# Substitutions in a nanobody against demethylmenaquinone methyltransferase

The surface that this nanobody covered on demethylmenaquinone methyltransferase, from Bacillota, was formed by helices, loops and strands, with aromatic and aliphatic side chains set among charged ones. All structures and binding effects were obtained by computation, not by measurement.

Target sequence: MAHKFNPEKKEKLDNSWRREVLPPKETLLEMGLKSGDIMADIGCGIGYFTTEAAKIVGESGRVYGLDILDEMLRETEEKAKRESISNIETLKTEEYDLKLDDESVTYAFTVNVVHEVEDKELFLREISRVLKAGGKLAVIDFEKREMDMGPPLGHRISIEEMEACLEAVGFKVVKKYSFSDVFYGLLSEK

Starting nanobody: QVQLQESGGGLVQAGGSLRLSCAASGRTWRIAAMGWFRQAPGKEREFVATILFFNNKTYYTDSVKGRFTISRDNAKNTVYLQMNSLKPDDTAVYYCAAEDAYGLSSSGYGGYAYWGQGTQVTVSS

The two are predicted to dock like this:
């Protein structure tokens, strides 16, 4: 008889590949998330980064979990409840409308989203709109090389292409990262 | 869709060996890791072993270390579990499972989004 399994226990004990390549707390800290930040987690999914971000920003900060799918937001809300986290707000968004006010966040974070977006500049301009002046944007996506997993090579966006897209919108890239040669990261400022 | 098909289960005497196979088909580029879980009668499904696709690193639950080996045929999207020195306590339905490269999951198992139907392994004393 199959019953639902405990995902938190299994994630910790099963050596999930994401926890090896993109450990959530360490990744967020390395990419400059700080206590007191107001963060947008764009494409938050099941809340993998969202709940750790909420712990980092603390009671003086807030995390917006943003996703186009209601199911993902529900998963994120359930994870927050299990972990007794109260500074997360989920919002159902559209691809080019984050449903946040102008200059309402200090930090924006998006992982494995940009390569799937058709109009990348429009998407990045929407992120720029919601960021305060001097706010930071962290982007993580697959390295553009042959791999046994992830999107086909032709669907990937290289770090050079991503940097060019960011600069075209007016972001200034301040630091570049590699995560186990699987993902790159770009930290930029509005 | 990703589909997983197990084979190789059966009845074996204690001390014997079996080799399980799991073939992946469909959108296999979505797979970031493959592994095995097992469920004995009246018990929760438990993790057994996994192999990560990006570096081929392997992990095992303590009770099978040194007896079970997970391996992968990169060209065929197939993962194997070589089970040696089998004990009656290894009797279970063995499930192949795969983690999604984009972080999708089925509820309950932290990123293991794709599951096979299971194959029975019975170890007689």
């Amino acid at each position: 008889m199959a019953h639902k399994f405990n995902p938190e226990k299994k994630e910790k004990l099963d050596n999930s590949w994401r926890r090896e390549v993109l450990p959530p707390k360490e990744t967020l800290l390395e990419m400059g998330l700080k206590s007191g930040d107001i963060m947008a987690d764009i494409g938050c999914g099941i809340g993998y980064f969202t709940t750790e971000a909420a712990k980092i920003v603390g009671e003086s900060g807030r995390v917006y979990g943003l996703d186009i799918l209601d199911e993902m937001l529900r998963e994120t809300e359930e994870k927050a409840k299990r972990e007794s986290i109260s500074n997360i707000e989920t919002l159902k968004t559209e691809e080019y409308d984050l449903k946040l006010d102008d200059e309402s966040v200090t930090y924006a974070f998006t992982v494995n989203v940009v390569h799937e977006v058709e109009d990348k500049e429009l998407f990045l301009r929407e992120i720029s709109r919601v960021l305060k002046a001097g706010g930071k944007l962290a982007v993580i996506d697959f390295e553009k090389r042959e791999m046994d997993m992830g999107p086909p090579l032709g669907h990937r966006i290289s770090i050079e292409e991503m940097e060019a897209c960011l600069e075209a919108v007016g972001f200034k890239v301040v630091k570049k990262y590699s995560f186990s040669d699987v993902f790159y990261g770009l930290l930029s400022e509005k | 869709q990703v589909q997983l098909q197990e084979s190789g289960g059966g009845l074996v005497q204690a001390g014997g060996s079996l080799r399980l196979s799991c073939a992946a088909s469909g959108r296999t580029w979505r797979i970031a890791a493959m592994g095995w879980f097992r469920q004995a009668p009246g018990k929760e499904r438990e993790f057994v072993a996994t192999i990560l696709f990006f570096n081929n690193k392997t992990y095992y639950t303590d009770s099978v270390k040194g007896r079970f080996t997970i391996s992968r045929d990169n060209a065929k999207n197939t993962v194997y579990l070589q089970m040696n020195s089998l004990k009656p306590d290894d009797t279970a339905v063995y499930y192949c499972a795969a983690e999604d490269a984009y972080g999708l999951s089925s509820s309950g198992y932290g990123g293991y989004a794709y599951w096979g139907q299971g194959t029975q392994v019975t170890v007689s004393s």

Numbering is sequential along each chain and follows no antibody scheme. Every substitution was made in the binder and compared with the working design, the best obtained up to that step.

## Step 1: A101D + Y109F

A101D + Y109F, both in CDR3, was predicted to weaken binding and was discarded. A101 had grazed the target's W17, N112, F142 and G150, while Y109 lay against its F5 and K10. The variant could not be placed reliably. A charge in the largely nonpolar surroundings of position 101 may have been costly, but neither substitution was tested alone.

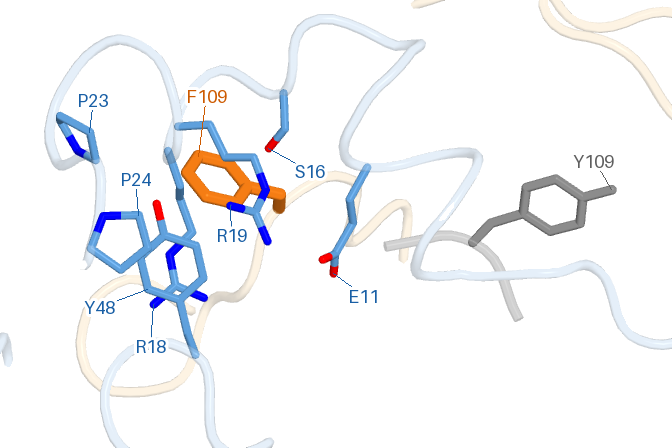
Y109F, overlaid on the earlier pose, near target E11, S16, R18 and Y48, with the old side chain gray, the new one orange and target residues blue. Only one of the repeated predictions is pictured each time, with dashes for its possible hydrogen bonds; the text counts only contacts that most of the models share.

## Step 2: N55H

N55H, in CDR2, was predicted to impair binding and was not kept. The asparagine had only brushed the target's E20, and the histidine variant had no dependable pose, so the contacts offered no explanation.

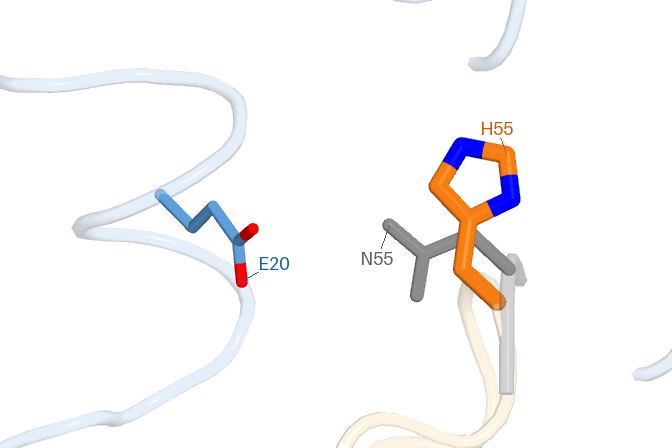
N55H beside target E20.

## Step 3: F53A + F54G

The CDR2 pair F53A + F54G was set aside, as it was predicted to weaken binding. F53 had scarcely reached the target's D148, whereas F54 covered its V21 and V182. The variant's placement was uncertain; removing both rings plausibly cost hydrophobic contact and loosened the loop.

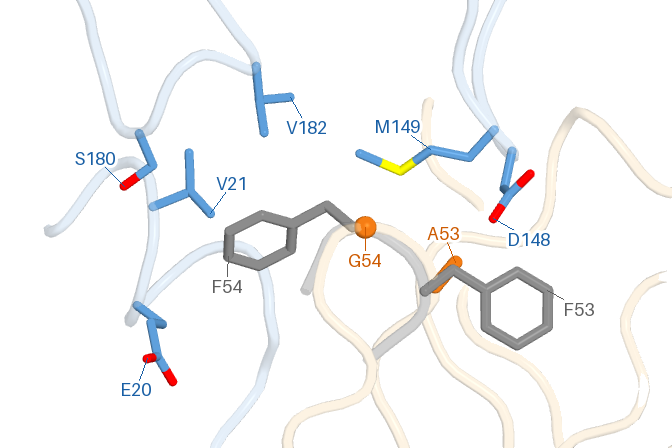
F53A + F54G, overlaid on the earlier pose, with target V21, D148 and V182.

## Step 4: L52Y

L52Y, in CDR2, was predicted to strengthen binding greatly and entered the working design. Leucine had rested on the target's W17 alone. Tyrosine spread across N15, S16, W17 and E20 and hydrogen-bonded to the backbone of N15 and S16. This broader coverage apparently outweighed the loss of contact between binder Y109 and target F5.

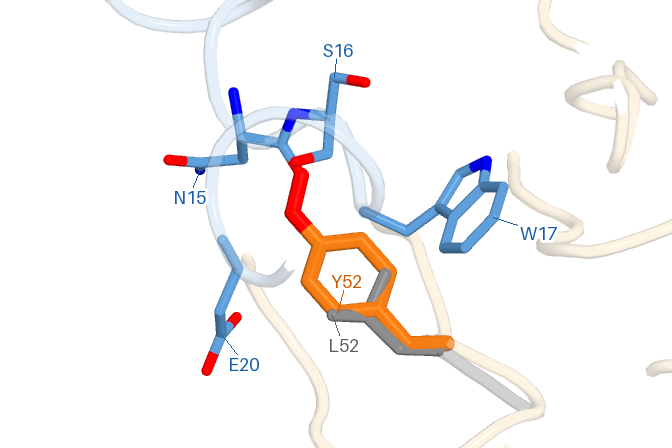
L52Y with target N15, S16, W17 and E20.

## Step 5: Y109D

Y109D was predicted to improve binding and was carried forward. The tyrosine had by then lain against the target's H3, hydrogen-bonded to the backbone of K4. Aspartate instead formed salt bridges with K79 and R82, despite the nearby negative charge of E83. Binder A33, F47 and F54 also gained contacts with target W17, E11 and S180, respectively, so the benefit may not have been purely electrostatic.

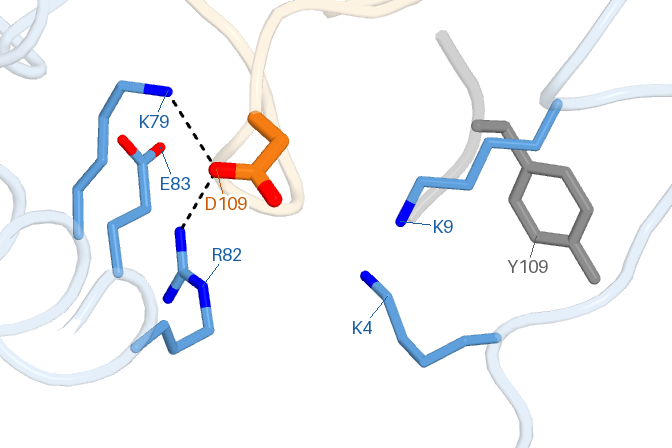
Y109D, with the old binder overlaid on the new pose, and target K4, K79, R82 and E83.

## Step 6: Y102K + D109N

Y102K + D109N, in CDR3, was predicted to impair binding severely and was rejected. Y102 had nestled among the target's N112, H115, F142 and P151, hydrogen-bonding to H115. The pair removed that ring along with the charge that paired with target K79 and R82. No reliable pose emerged, and either loss could have been responsible.

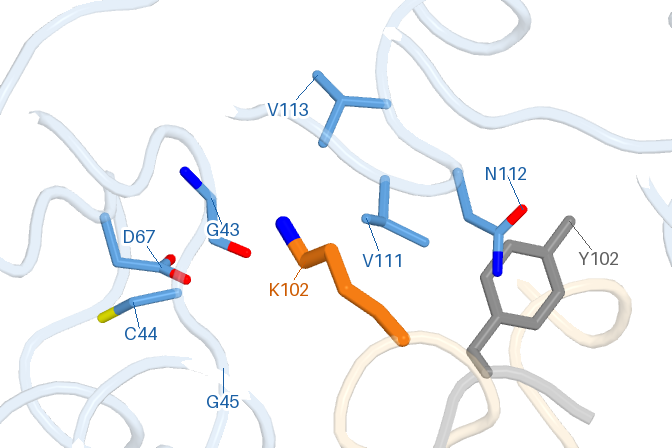
Y102K near target D67, V111, N112 and V113.

## Step 7: F54Y + Y102F

F54Y + Y102F was predicted to weaken binding markedly and was dropped. Y54 kept contact with the target's V21, S180 and V182 and hydrogen-bonded to E20. F102 stayed against H115, F142 and P151 and reached G150, but lost N112 and the hydrogen bond to H115. The missing hydroxyl at 102 was a plausible cause, although the added one at 54 could not be excluded.

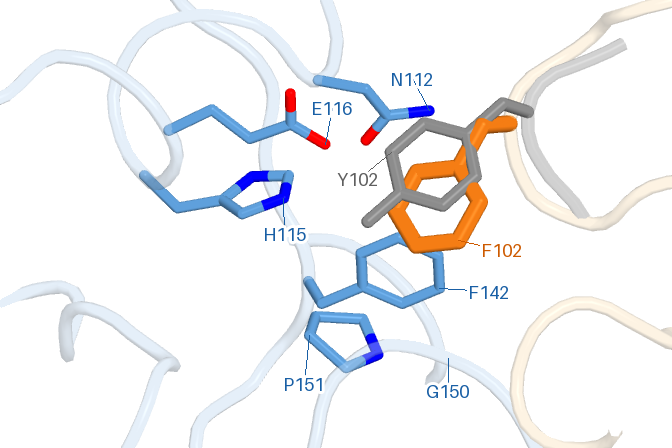
Y102F with target N112, H115, F142 and P151.

## Step 8: A101V + G110M

Predicted to strengthen binding, the CDR3 pair A101V + G110M joined the working design. Valine settled against the target's F142, M149 and G150, which alanine had only skimmed. Glycine had grazed K12, L13 and I46, and methionine made no lasting contact. Binder Y102 gained a backbone hydrogen bond to target R18 but left P151, while binder D109 lost its K79 bridge and its proximity to E83. Better nonpolar filling by valine was a reasonable explanation, though its effect was not isolated.

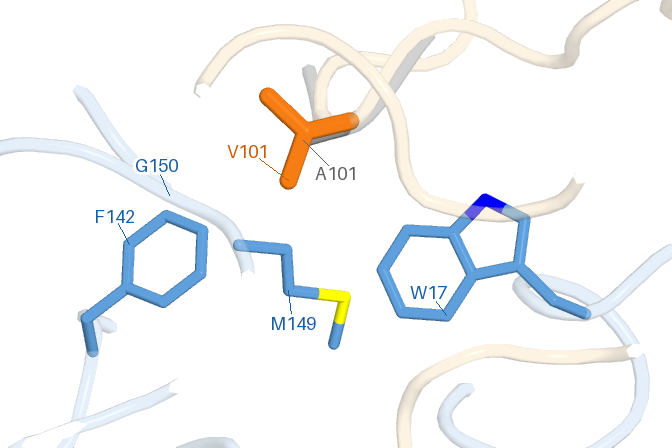
A101V with target W17, F142, M149 and G150.

## Step 9: Y52F

Y52F left predicted binding essentially unchanged, and tyrosine was retained. Phenylalanine lay across the target's N15, S16, W17 and E20 without the hydrogen bond to the N15 backbone. The ring, more than the hydroxyl, therefore seemed to account for the advantage over leucine.

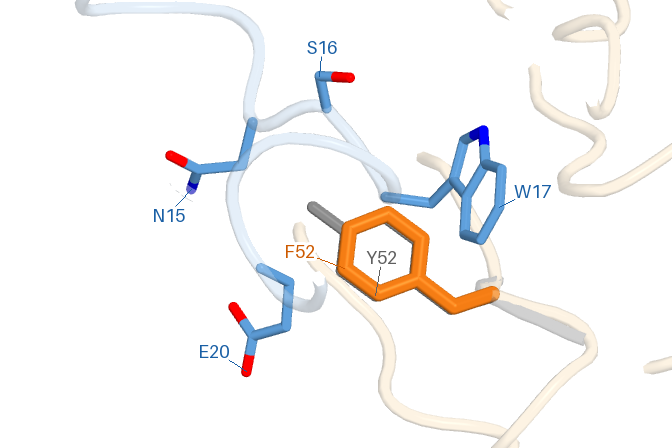
Y52F with target N15, S16, W17 and E20.

## Step 10: S106N

S106N, in CDR3, made no appreciable difference to predicted binding and was not adopted. Serine had no persistent partner, and asparagine only brushed the target's E71 and E75, as befitted a peripheral position.

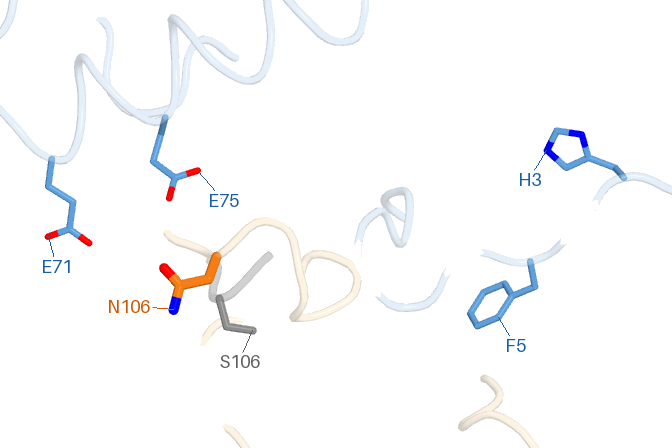
S106N near target E71 and E75.

## Step 11: Y102E

Y102E was predicted to impair binding sharply and was discarded. Glutamate kept contact with the target's N112 but lost H115, F142 and the backbone hydrogen bond to R18. It also brought a negative charge near target E116, so repulsion probably compounded the loss of the ring.

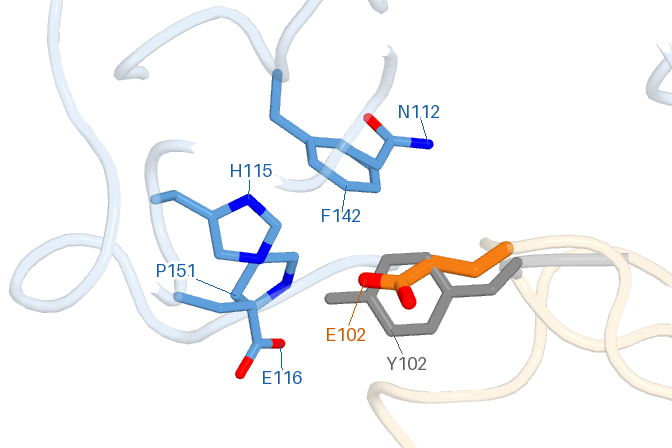
Y102E with target N112, H115, E116 and F142.

## Step 12: G103S + Y112R

G103S + Y112R, in CDR3, was predicted to weaken binding greatly and was not kept. Glycine had lightly touched the target's R18 and I46; serine pressed against R18 and made a backbone hydrogen bond to it, while binder Y102 lost its own. Neither residue at binder position 112 held a stable contact. The binder shifted on the target, perhaps because the loop was reshaped, but the responsible substitution was unclear.

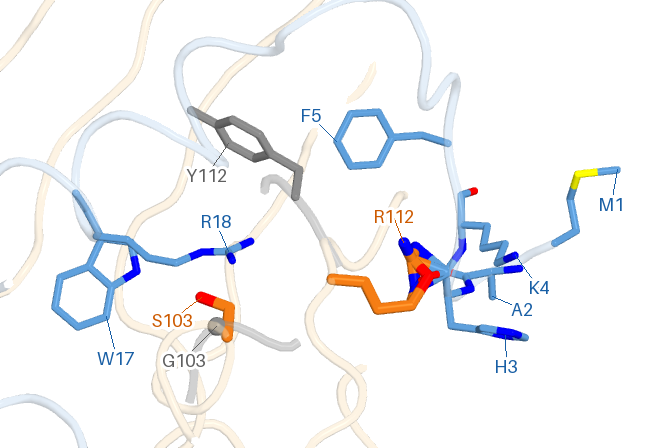
G103S + Y112R, with the old binder overlaid on the new pose, and target F5, W17 and R18.

## Step 13: Y102I + S106T

Y102I + S106T was predicted to impair binding heavily and was rejected. The variant had no trustworthy pose. Since S106 had lacked a regular partner, suspicion fell mainly on isoleucine, which offered neither a ring for the target's F142 nor a hydroxyl for H115.

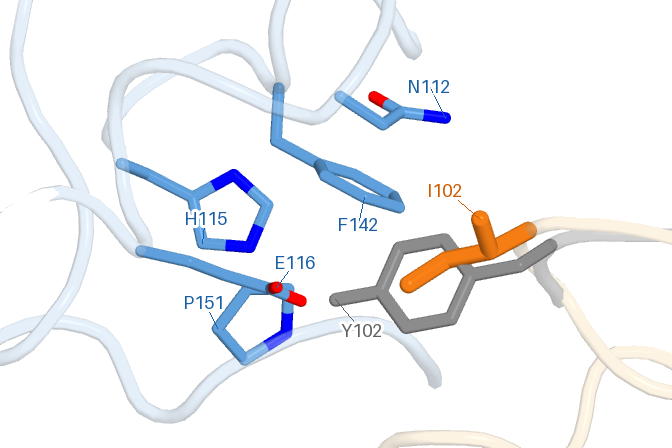
Y102I with target N112, H115 and F142.

## Step 14: Y52I + E99R

Y52I + E99R was dropped, being predicted to weaken binding substantially. Both original residues had lain against the target's S16 and W17, and E99, in CDR3, hydrogen-bonded to the W17 backbone. The variant could not be positioned with confidence, and the lost ring and reversed charge were both credible causes.

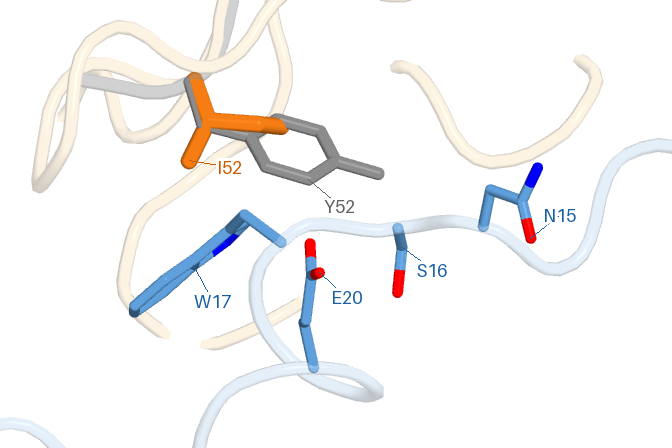
Y52I, overlaid on the earlier pose, with target N15, S16, W17 and E20.

## Step 15: D100Y

D100Y, in CDR3, was predicted to impair binding severely and was set aside. Aspartate had only marginal contact with the target's W17 in the working design, and the variant's pose was unresolved. The contacts did not explain this, although a bulky ring might have disturbed the loop.

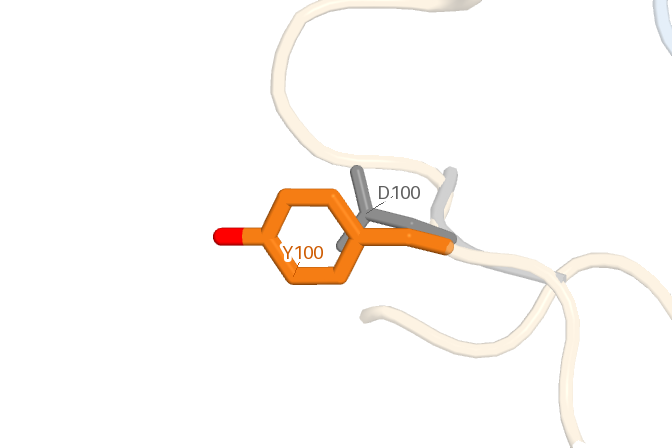
D100Y, overlaid on the earlier pose, with no target residue close enough to be drawn.

## Step 16: I31L + G103E

I31L + G103E was predicted to weaken binding markedly and was not adopted. In CDR1, leucine grazed the target's M149 as isoleucine had. Glutamate reached R18, I46 and Y48 and formed a salt bridge with R18, but binder Y52 lost its hydrogen bond to target N15. The contacts did not account for so large a decline; the loop may have depended on glycine's flexibility.

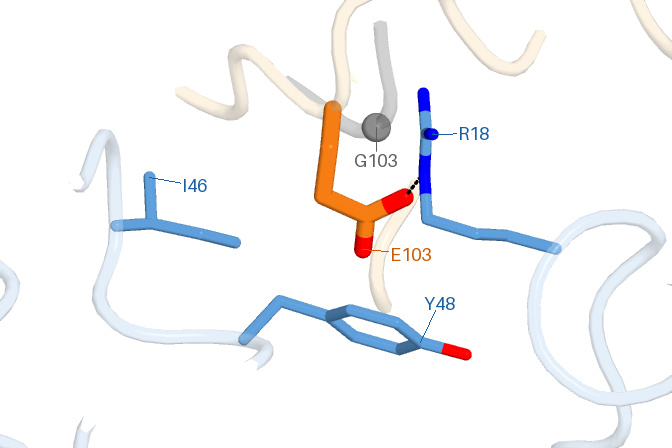
G103E with target R18, I46 and Y48.

## Step 17: F54L

F54L was predicted to impair binding greatly, so phenylalanine stayed. Its ring had spanned the target's W17, V21, M149, S180 and V182, whereas leucine reached only M149 and V182. Hydrophobicity without that breadth appeared insufficient.

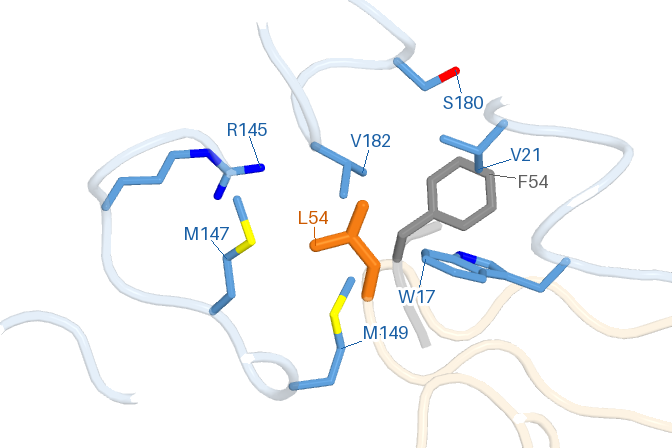
F54L with target W17, V21, M149, S180 and V182.

## Step 18: S107E

Predicted binding remained about the same with S107E, in CDR3, which was not retained. Serine had no consistent contact. Glutamate formed a salt bridge with the target's R82 but also approached E78, so attraction and repulsion may have cancelled.

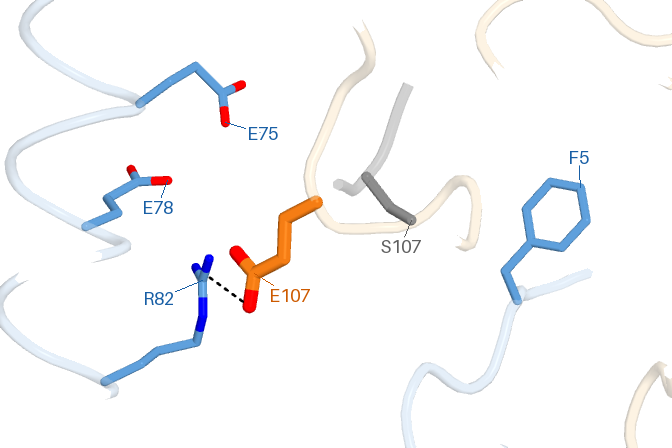
S107E near target E75, E78 and R82.

## The final design

The best design carried L52Y + A101V + Y109D + G110M. It was predicted to bind far more strongly than the starting nanobody, and its interface was modelled with confidence.

Final nanobody: QVQLQESGGGLVQAGGSLRLSCAASGRTWRIAAMGWFRQAPGKEREFVATIYFFNNKTYYTDSVKGRFTISRDNAKNTVYLQMNSLKPDDTAVYYCAAEDVYGLSSSGDMGYAYWGQGTQVTVSS

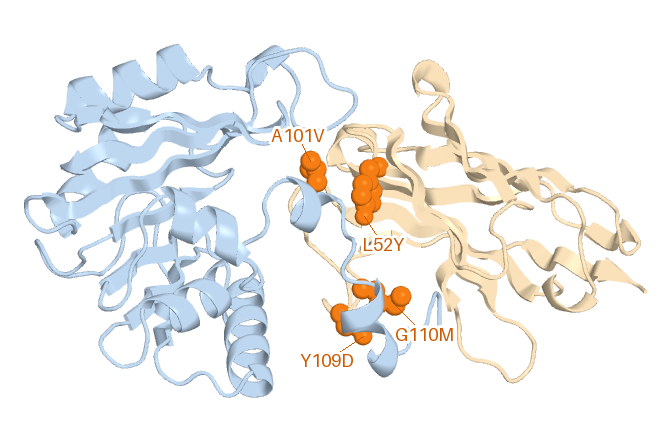
The final complex, with the target pale blue, the binder pale orange and side chains differing from the start as orange spheres.

## What the target required of a binder

The predictions favored aromatic side chains at the core of the interface: tyrosine or phenylalanine at binder position 52, over target S16, W17 and E20; phenylalanine at 54, over V21 and V182; and tyrosine at 102, against H115 and F142. Valine at 101 appeared to suit the target's F142, M149 and G150. Aspartate was preferred to tyrosine at 109, although it was not among the final design's main contacts.

Around this core, binder W29 held the target's G150 backbone, A32 and E99 met W17, K57 and Y59 engaged E20, and R72 paired with D148. These contacts persisted from the start, but none of these binder residues was varied alone.

The predictions disfavored leucine at 52 or 54, an acid at 102, histidine at 55 and tyrosine at 100. Replacing G103 or placing a charge at 101 also fared poorly, though only in paired substitutions. Added polar contacts were not sufficient in themselves, and changes at the peripheral positions 106 and 107 brought no predicted gain.